# Designing a minibinder against a DUF4890 domain protein

How does a small protein grip a helical surface crowded with arginine and lysine? Those side chains offer positive charge at their tips and greasy carbon along their stems, and here they lie among exposed leucines and phenylalanines. A binder must balance charge pairing against nonpolar contact.

The target is a DUF4890 domain-containing protein from Bacteroidota: MKKLIFPLLLVFFAIGQAQTDKNSDLANNKSERHHLRLQDAKRTPAERANLQTKRMALHLDLTESQQKSVNALLLKQNEQRDLSFSAVKKDKEAGKQPTDAERYQQQVNRLDSQIAFQNEMKSILNEKQYAQWKTQREKSGKRLMMRKHHKGQHD

We start from a 68-residue minibinder: DEFDVEVVVDGYAFKIKLYYDSFNDDGYLEVVASKGGDKPKTYFVYVDPEEDDLDDVIEDVIEEIKNQ

Predicted starting complex, target first:
Amino acid sequence: MKKLIFPLLLVFFAIGQAQTDKNSDLANNKSERHHLRLQDAKRTPAERANLQTKRMALHLDLTESQQKSVNALLLKQNEQRDLSFSAVKKDKEAGKQPTDAERYQQQVNRLDSQIAFQNEMKSILNEKQYAQWKTQREKSGKRLMMRKHHKGQHD
Amino acid sequence: DEFDVEVVVDGYAFKIKLYYDSFNDDGYLEVVASKGGDKPKTYFVYVDPEEDDLDDVIEDVIEEIKNQ
């Protein structure tokens, strides 16, 4: 299974840094947590698509028309990903493992989806923007994988 | 390359995999956690490949799950 990291998402960074024990000022020990990473995983597909579109607009100098088209494309992809997360969670919690044939078909489906997504993006972006978009995706994926490969902690 | 981490903390067993979605240019963790042989729970957590420190995200997620 391949692991690739998109470089384009500057997602909300709500950092929950206050933790554990409550102030006695609050009269009980219920935690007040301002930002939790598990809660951040529950952003809506539309919210994620909006942020991704704005980052792409800054990086690629998208027109307003291109932004609308990119937003619609990313929204659809985010909706499908959230459905996939729910399905995977259900299967894993039931102890279900994919067969070799199912793994192969999952990979075929992923590649077909990637090809379709790339073709749609190519139809929205001009030639220069598209080349920049592909280059940026490759660079960010290599950066994160190189960091993981060298060590499992800070630089 | 595949990132796959297994760790035990305070009676919890964690299996954590890093993925990124080339369609959306973002990353996420699949976290499977169980305590003492209890039924495992699965979480998905988004990771920003440009802004996040992966080790910090993993530590935060482990602490949040332990403190649920």
């Amino acid at each position: 299974m391949k692991k690739l990291i998109f470089p384009l998402l500057l997602v909300f960074f709500a950092i929950g840094q206050a933790q554990t024990d409550k102030n006695s000022d609050l009269a009980n020990n219920k935690s007040e947590r301002h930002h939790l990473r598990l809660q951040d995983a529950k952003r809506t597909p539309a919210e994620r698509a909006n942020l991704q579109t704005k980052r792409m607009a800054l990086h690629l100098d998208l027109t307003e028309s291109q932004q609308k088209s990119v937003n619609a494309l990313l929204l659809k992809q985010n909706e499908q990903r959230d459905l996939s997360f729910s399905a995977v969670k259900k299967d894993k919690e039931a102890g279900k493992q994919p067969t070799d044939a199912e793994r192969y078909q999952q990979q075929v489906n992923r590649l077909d989806s990637q090809i379709a997504f790339q073709n749609e993006m190519k139809s929205i972006l001009n030639e220069k923007q598209y080349a920049q978009w592909k280059t940026q995706r490759e660079k960010s994926g290599k950066r994160l994988m190189m960091r993981k490969h060298h060590k499992g902690q800070h630089d | 390359d595949e990132f796959d981490v297994e760790v035990v903390v305070d009676g919890y067993a964690f299996k954590i995999k890093l993925y990124y979605d080339s369609f959306n240019d973002d990353g996420y963790l699949e976290v499977v956690a169980s305590k003492g042989g209890d039924k495992p729970k699965t979480y998905f957590v988004y990771v920003d490949p440009e802004e996040d420190d992966l080790d910090d995200v993993i530590e935060d997620v482990i602490e949040e799950i332990k403190n649920q």

All structures here are computed, and each effect on binding is a judgment drawn from a predicted interface, never a measurement. Each design modifies the best design so far, and its mutations carry forward only if it improves on it.

## 1. T42V

On the binder's fourth strand, T42 makes backbone hydrogen bonds to target K89 and E93 and rests against K89. Would valine make predicted binding worse or better?

Better, so T42V carries forward. The binder shifts, keeping those bonds and adding contact with E93. Valine retains threonine's strand-friendly branching, and replacing a hydroxyl with a methyl probably suits the carbon stems of these target residues.

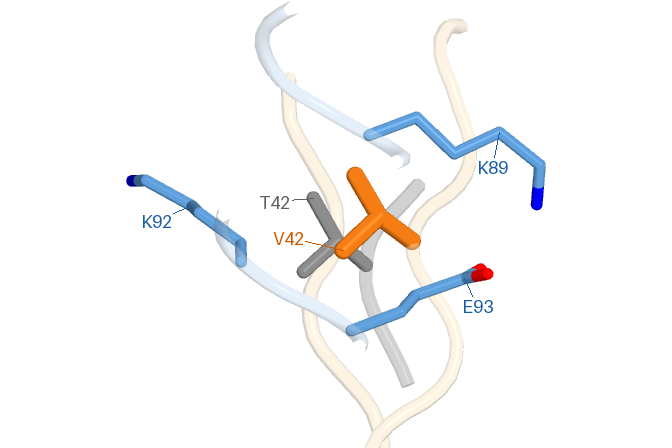
T42V near target K89, K92 and E93, with the old side chain gray, the new one orange and target residues blue. Dashes in these pictures mark polar contacts in a single prediction; the text counts only contacts that most of the models share.

## 2. K41I

Next door, binder K41 only grazes target E93. With isoleucine here, would you expect a stronger or weaker binder?

Neither; the prediction is comparable. I41 brushes target K89 and E93, and as the binder resettles, its S22 gains a backbone hydrogen bond to target R137. The lysine's charge apparently contributes little.

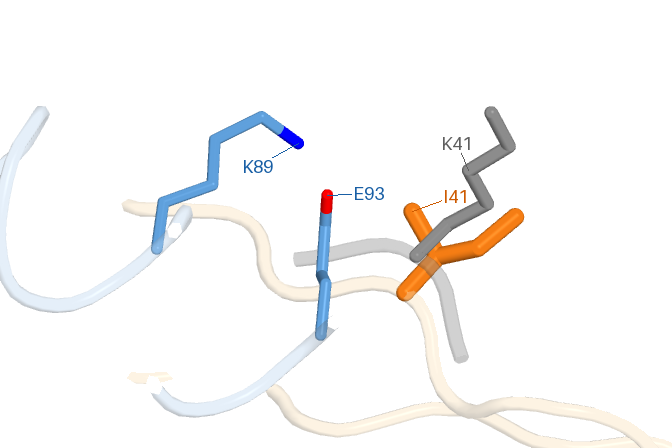
K41I with target K89 and E93.

## 3. Q68H

The binder's last residue, Q68, lightly touches target L38. Is predicted binding lost with histidine?

No, it is preserved. H68 finds no lasting partner, while a shift again bonds binder S22 to target R137. So faint a terminal contact seems dispensable.

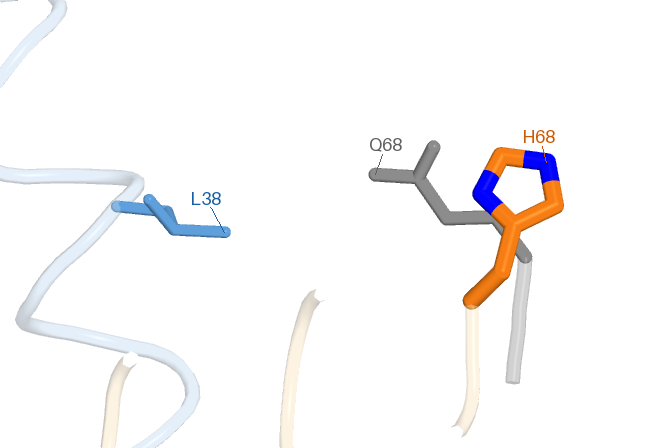
Q68H with target L38.

## 4. Y19W

Y19, on the binder's second strand, skims target I5. Would the larger tryptophan make modelled binding worse or better?

Neither. W19 skims target K3 instead, and the binder moves, loosening its Y20 from target S140 and its N24 from target Q52. The bigger ring seems to find nothing to fill.

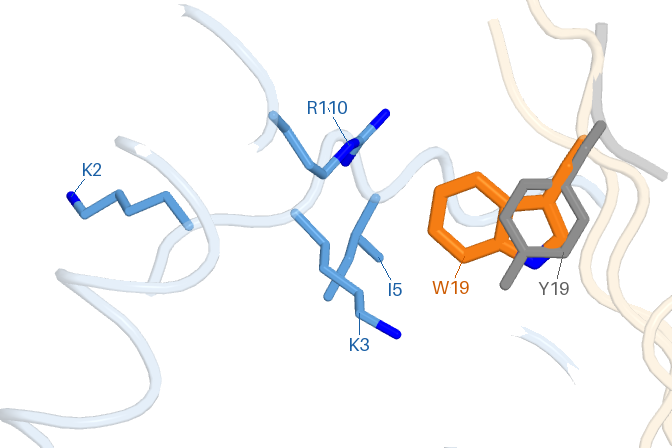
Y19W with target K2, K3, I5 and R110.

## 5. Y20H and V42L

Binder Y20, on the second strand, touches and hydrogen-bonds to target S140, while V42 holds target K89 and E93. Do histidine and leucine give a stronger or weaker binder?

Far weaker, the prediction says. H20 lies against target G141 and L42 against K92. Position 42 loses its backbone bonds, and binder D21 loses its salt bridge to target R81. Leucine may fit the strand less well than valine, but the two mutations cannot be separated.

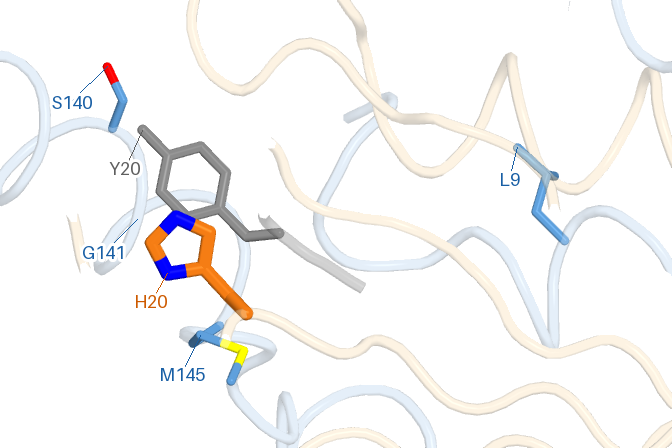
Y20H with target L9, S140, G141 and M145.

## 6. L18M, D60S and E64D

L18, on the binder's second strand, has no steady partner. On its helix, D60 pairs with target R33 and R37, and E64 hydrogen-bonds to the backbone of R37 and L38. Is predicted binding lost with all three mutations?

No, it holds. In a shifted arrangement, M18 reaches target L144, S60 hydrogen-bonds to H34, and D64 touches H34 and L38. The new contacts may offset those surrendered.

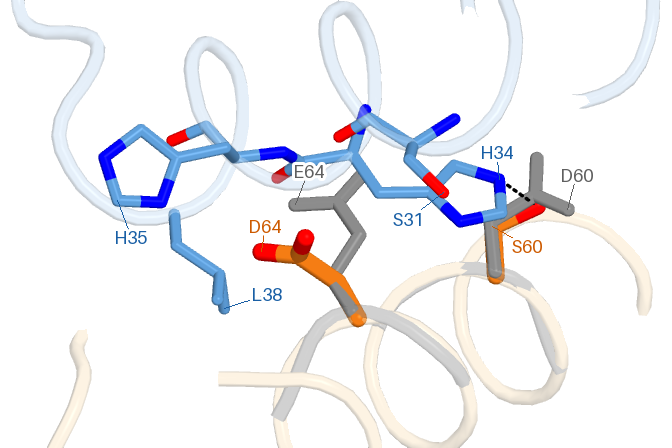
E64D and D60S near target S31, H34, H35 and L38, with the old binder laid onto the new pose.

## 7. L18I, F44W and D52Y

Binder L18 still lacks a steady partner, F44 on the fourth strand nestles against target F85 and V88, and loop residue D52 pairs with target R37. Would these replacements make predicted binding worse or better?

Much worse. The binder cannot be placed reliably, so there are no new contacts to read. Tryptophan might crowd the patch that phenylalanine fits, but any of the mutations could contribute.

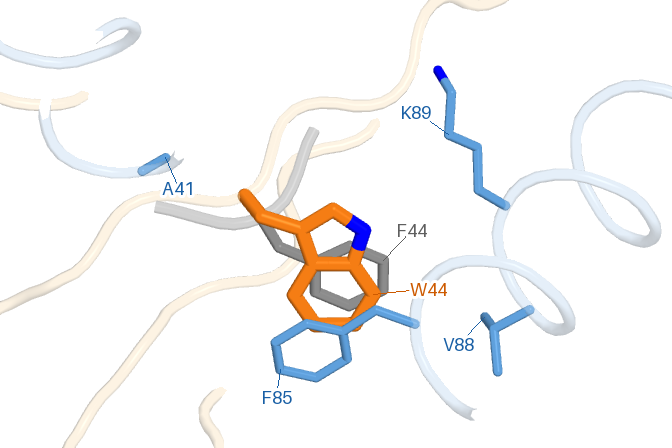
F44W near target A41, F85, V88 and K89, with the variant laid onto the earlier design's pose.

## 8. D52G and D56S

Binder D52 forms that salt bridge with target R37, which D56 on the helix just brushes. Without both acids, would you expect a stronger or weaker binder?

Neither; computed binding is similar. The binder shifts, G52 makes no steady contact, and S56 still brushes R37. The bridge looks expendable, perhaps because binder D60 also pairs with this arginine. Its loss alone is therefore unlikely to explain design 7.

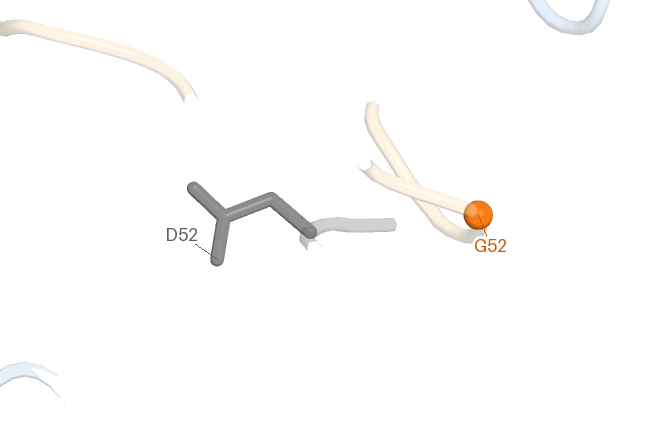
D52G, with the old binder laid onto the new pose and no target residue close enough to draw.

## 9. K41A

Return to binder K41, at the fringe of target E93. Is predicted binding lost on trimming it to alanine?

No, it is maintained. A41 still grazes E93, and a shift brings binder S22 and D25 into contact with target R137. With lysine, isoleucine and alanine performing alike, this side chain seems to matter little.

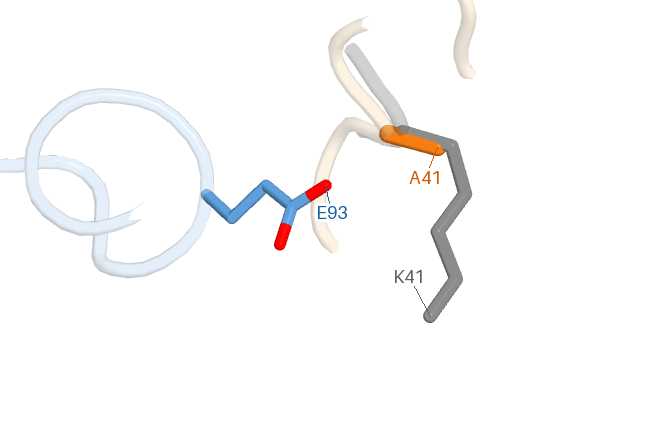
K41A with target E93.

## 10. D21E and F23V

In the loop after the binder's second strand, D21 pairs with target R81, and F23 leans on target Q114 and F117. Would a longer acid and a smaller hydrophobe make modelled binding worse or better?

Better, and both carry forward. E21 bridges to target R110 as well as R81 and touches Q114, while V23 keeps only Q114. Binder S22 and N24 gain backbone hydrogen bonds to target R137. Extra reach and reduced bulk may together let the loop settle more favorably.

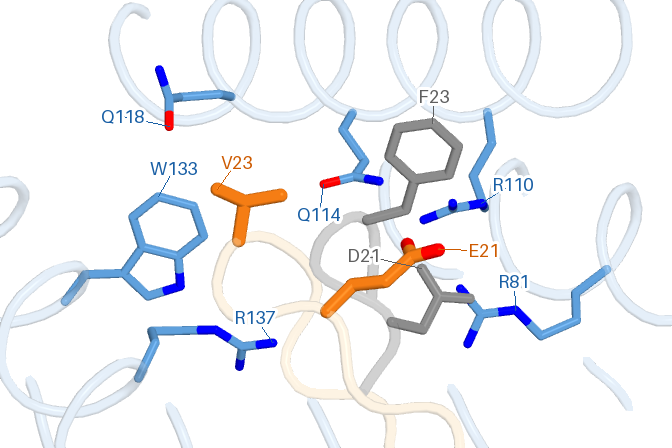
F23V and D21E near target R81, R110, Q114, W133 and R137, with the old binder laid onto the new pose.

## 11. V23A, V47I and E50V

These are all binder loop positions: V23 touches target Q114, V47 touches L144, and E50 hydrogen-bonds to Q136. Is the resulting binder stronger or weaker?

Neither, as predicted. A23 keeps Q114, I47 only skims L144, and V50 makes a backbone hydrogen bond to target R143. Binder N24 loses its bond to target R137. Position 23 evidently needs little bulk.

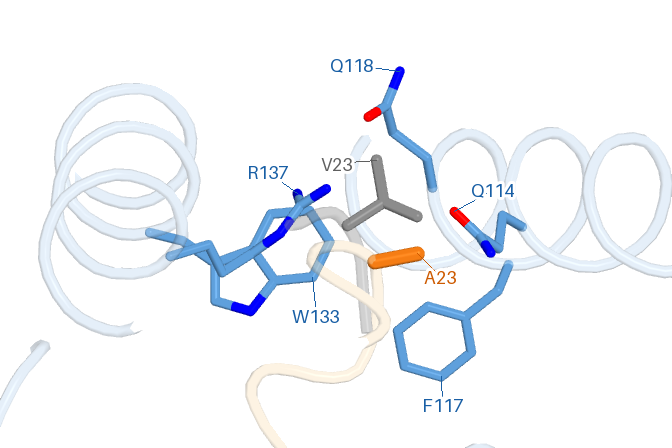
V23A with target Q114, F117, Q118, W133 and R137.

## 12. D25S, V47W and Q68F

Binder loop residue D25 forms a salt bridge with target R137, V47 rests on L144, and Q68 grazes L38. Is predicted binding lost with these mutations?

Yes, it declines. F68 settles on L38, but S25 only brushes target Q136 and S140, and W47 only brushes R147. The binder moves, and its Y20, S22 and N24 lose their hydrogen bonds to R137. That broad retreat may outweigh new contacts elsewhere, though no single mutation can be blamed.

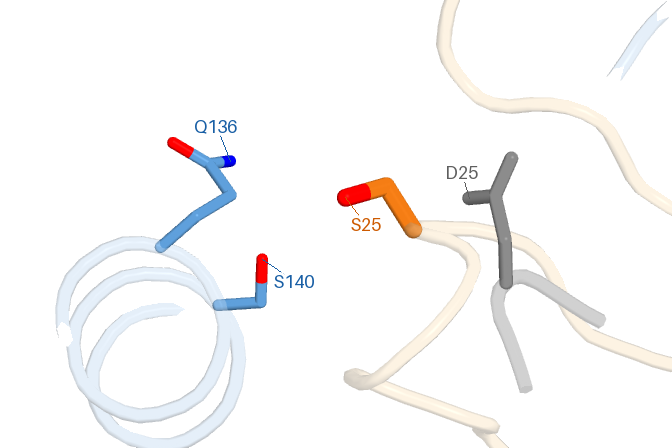
D25S near target Q136 and S140, with the old binder laid onto the new pose.

## 13. D25Q, Y46D and V57A

Again binder D25 begins paired with target R137. Y46, on the fourth strand, hydrogen-bonds to target R48 and lies against R48, R81 and F85; V57, on the helix, touches R37. Would these mutations make predicted binding worse or better?

Better, and all three carry forward. D46 forms salt bridges with R48 and R81, while binder E21 gives up R81. Q25 makes a backbone hydrogen bond to R137, binder Y20 gains contact there, and A57 retains R37. An acid between arginines is a plausible reason, although it is not tested alone. Charge at position 25 appears optional.

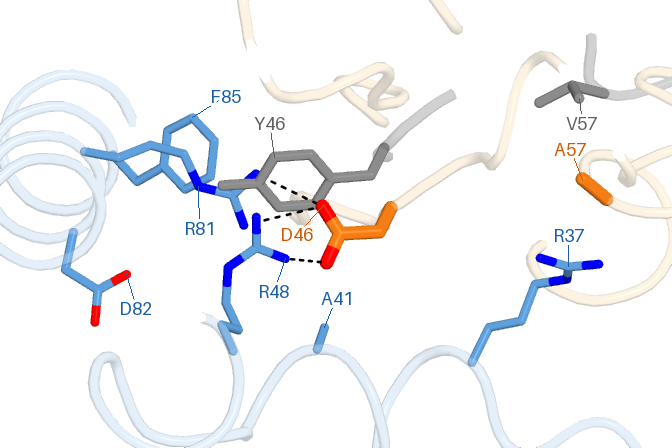
Y46D and V57A with target R37, R48, R81, D82 and F85.

## 14. D26Q and P49A

In the binder's loops, D26 pairs with target R48 and hydrogen-bonds to Q52, while P49 touches S140 and L144 and bonds through the backbone to R143. Would you expect a stronger or weaker binder?

Neither; the prediction is much the same. A49 keeps proline's contacts, but Q26 only skims target Q52 and R81. As the binder shifts, its E21 loses target R110 and its D46 loses R48, while its L54 gains R147. The contacts do not explain why these losses cost so little.

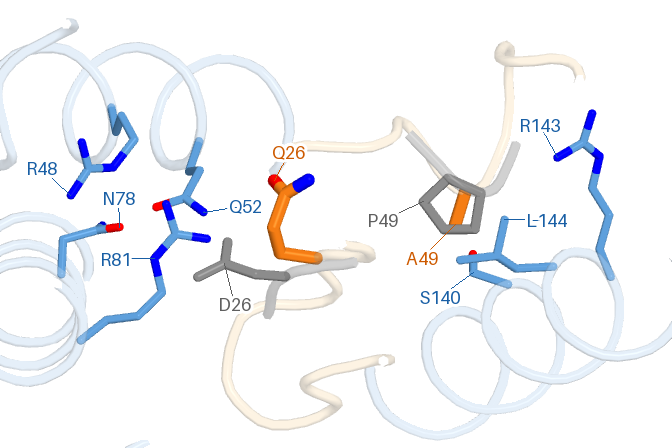
P49A and D26Q with target R48, Q52, R81, S140, R143 and L144.

## 15. P49A and I62V

Binder P49 sits against target S140, R143 and L144; I62, on the helix, has no steady target partner. Is modelled binding lost on shrinking both?

No, it is preserved. A49 retains its contacts and V62 makes none. Binder V47 gains target L144 as binder Y20 leaves it and bonds to G141. The proline ring seems unnecessary.

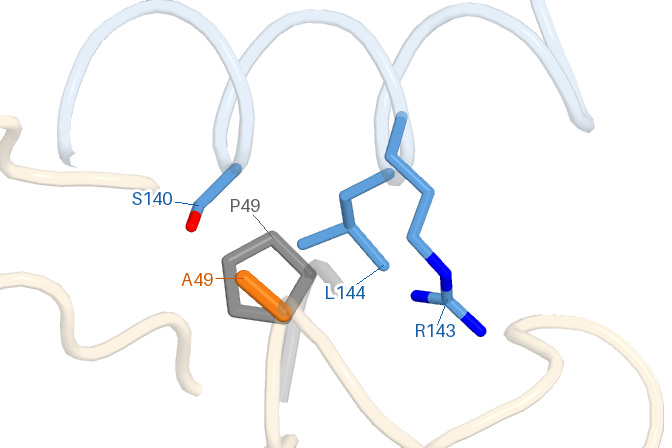
P49A with target S140, R143 and L144.

## 16. Y20M

Binder Y20 now hydrogen-bonds to target R137 and spreads across R137, S140, G141 and L144. Would methionine make predicted binding worse or better?

Neither. M20 keeps only L144, but binder V47 joins it there and binder D55 pairs with target R147, possibly compensating. Despite its extensive contacts, tyrosine is replaceable here, which cautions against blaming design 5 simply on its removal.

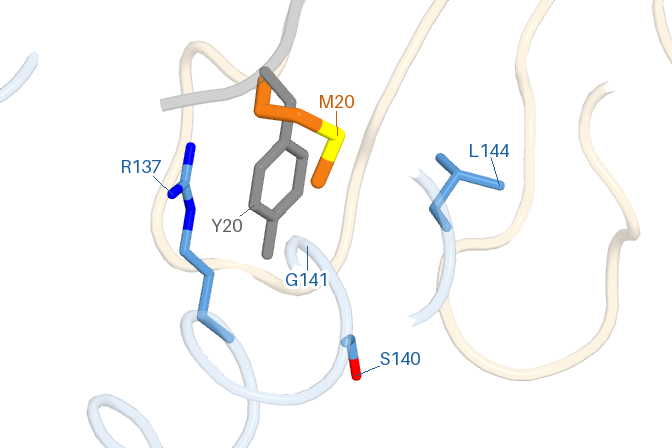
Y20M with target R137, S140, G141 and L144.

## 17. K17Q and P49A

K17, on the binder's second strand, sits near the like charge of target K92, and P49 still meets S140, R143 and L144. Do these mutations give a stronger or weaker binder?

Neither; expected binding is comparable. Q17 grazes K92 and A49 again preserves its contacts. Binder D60 gains a bridge to target R33, while binder Y20 loses some contact with R137 and L144. The repulsion may have been mild, or its relief offset.

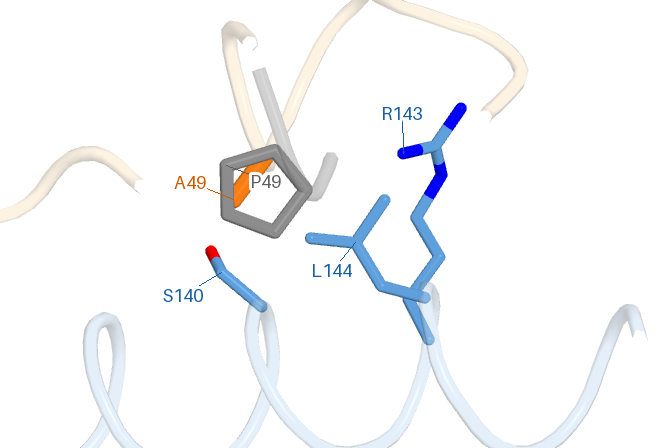
P49A beside target S140, R143 and L144.

## What this target wants

The best overall is design 13, carrying D21E, F23V, D25Q, T42V, Y46D and V57A. Its interface is confidently modelled, and it is predicted to bind far better than the start.

Its sequence is: DEFDVEVVVDGYAFKIKLYYESVNQDGYLEVVASKGGDKPKVYFVDVDPEEDDLDDAIEDVIEEIKNQ

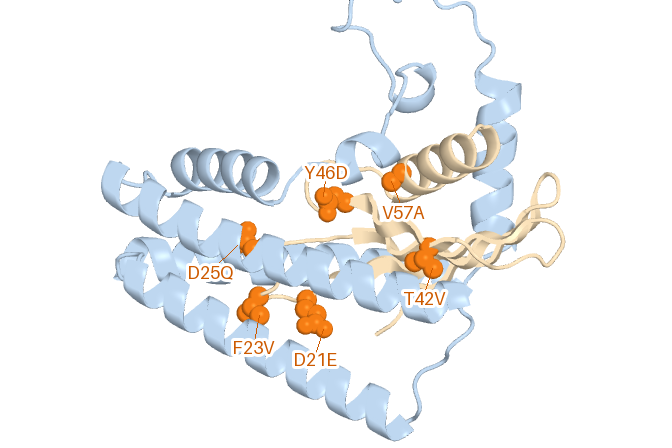
The whole final complex, with the target pale blue, the binder pale orange and side chains that differ from the start as orange spheres.

The predictions favor an interface built along the binder's fourth strand: valine at 42 against target K89 and E93, phenylalanine at 44 on F85 and V88, and aspartate at 46 between R48 and R81. Only the valine's benefit is isolated.

They also favor a binder loop with glutamate at 21 reaching target R110, a small nonpolar residue at 23 beside Q114, and glutamine at 25 with a backbone bond to R137. Tyrosine or methionine at binder position 20 covers target L144. Binder D26, D60 and E64 engage target R48, R37 and the R37–L38 backbone respectively, though each tolerates substitution in the combinations tried. Binder positions 19, 41, 49 and 68 appear permissive.

What should be avoided? The predictions disfavor Y20H with V42L, and the combinations placing tryptophan at binder position 44 or 47, though individual blame remains uncertain. Overall, they favor compact nonpolar side chains fitted closely to the target's helices, with acids placed within reach of its arginines.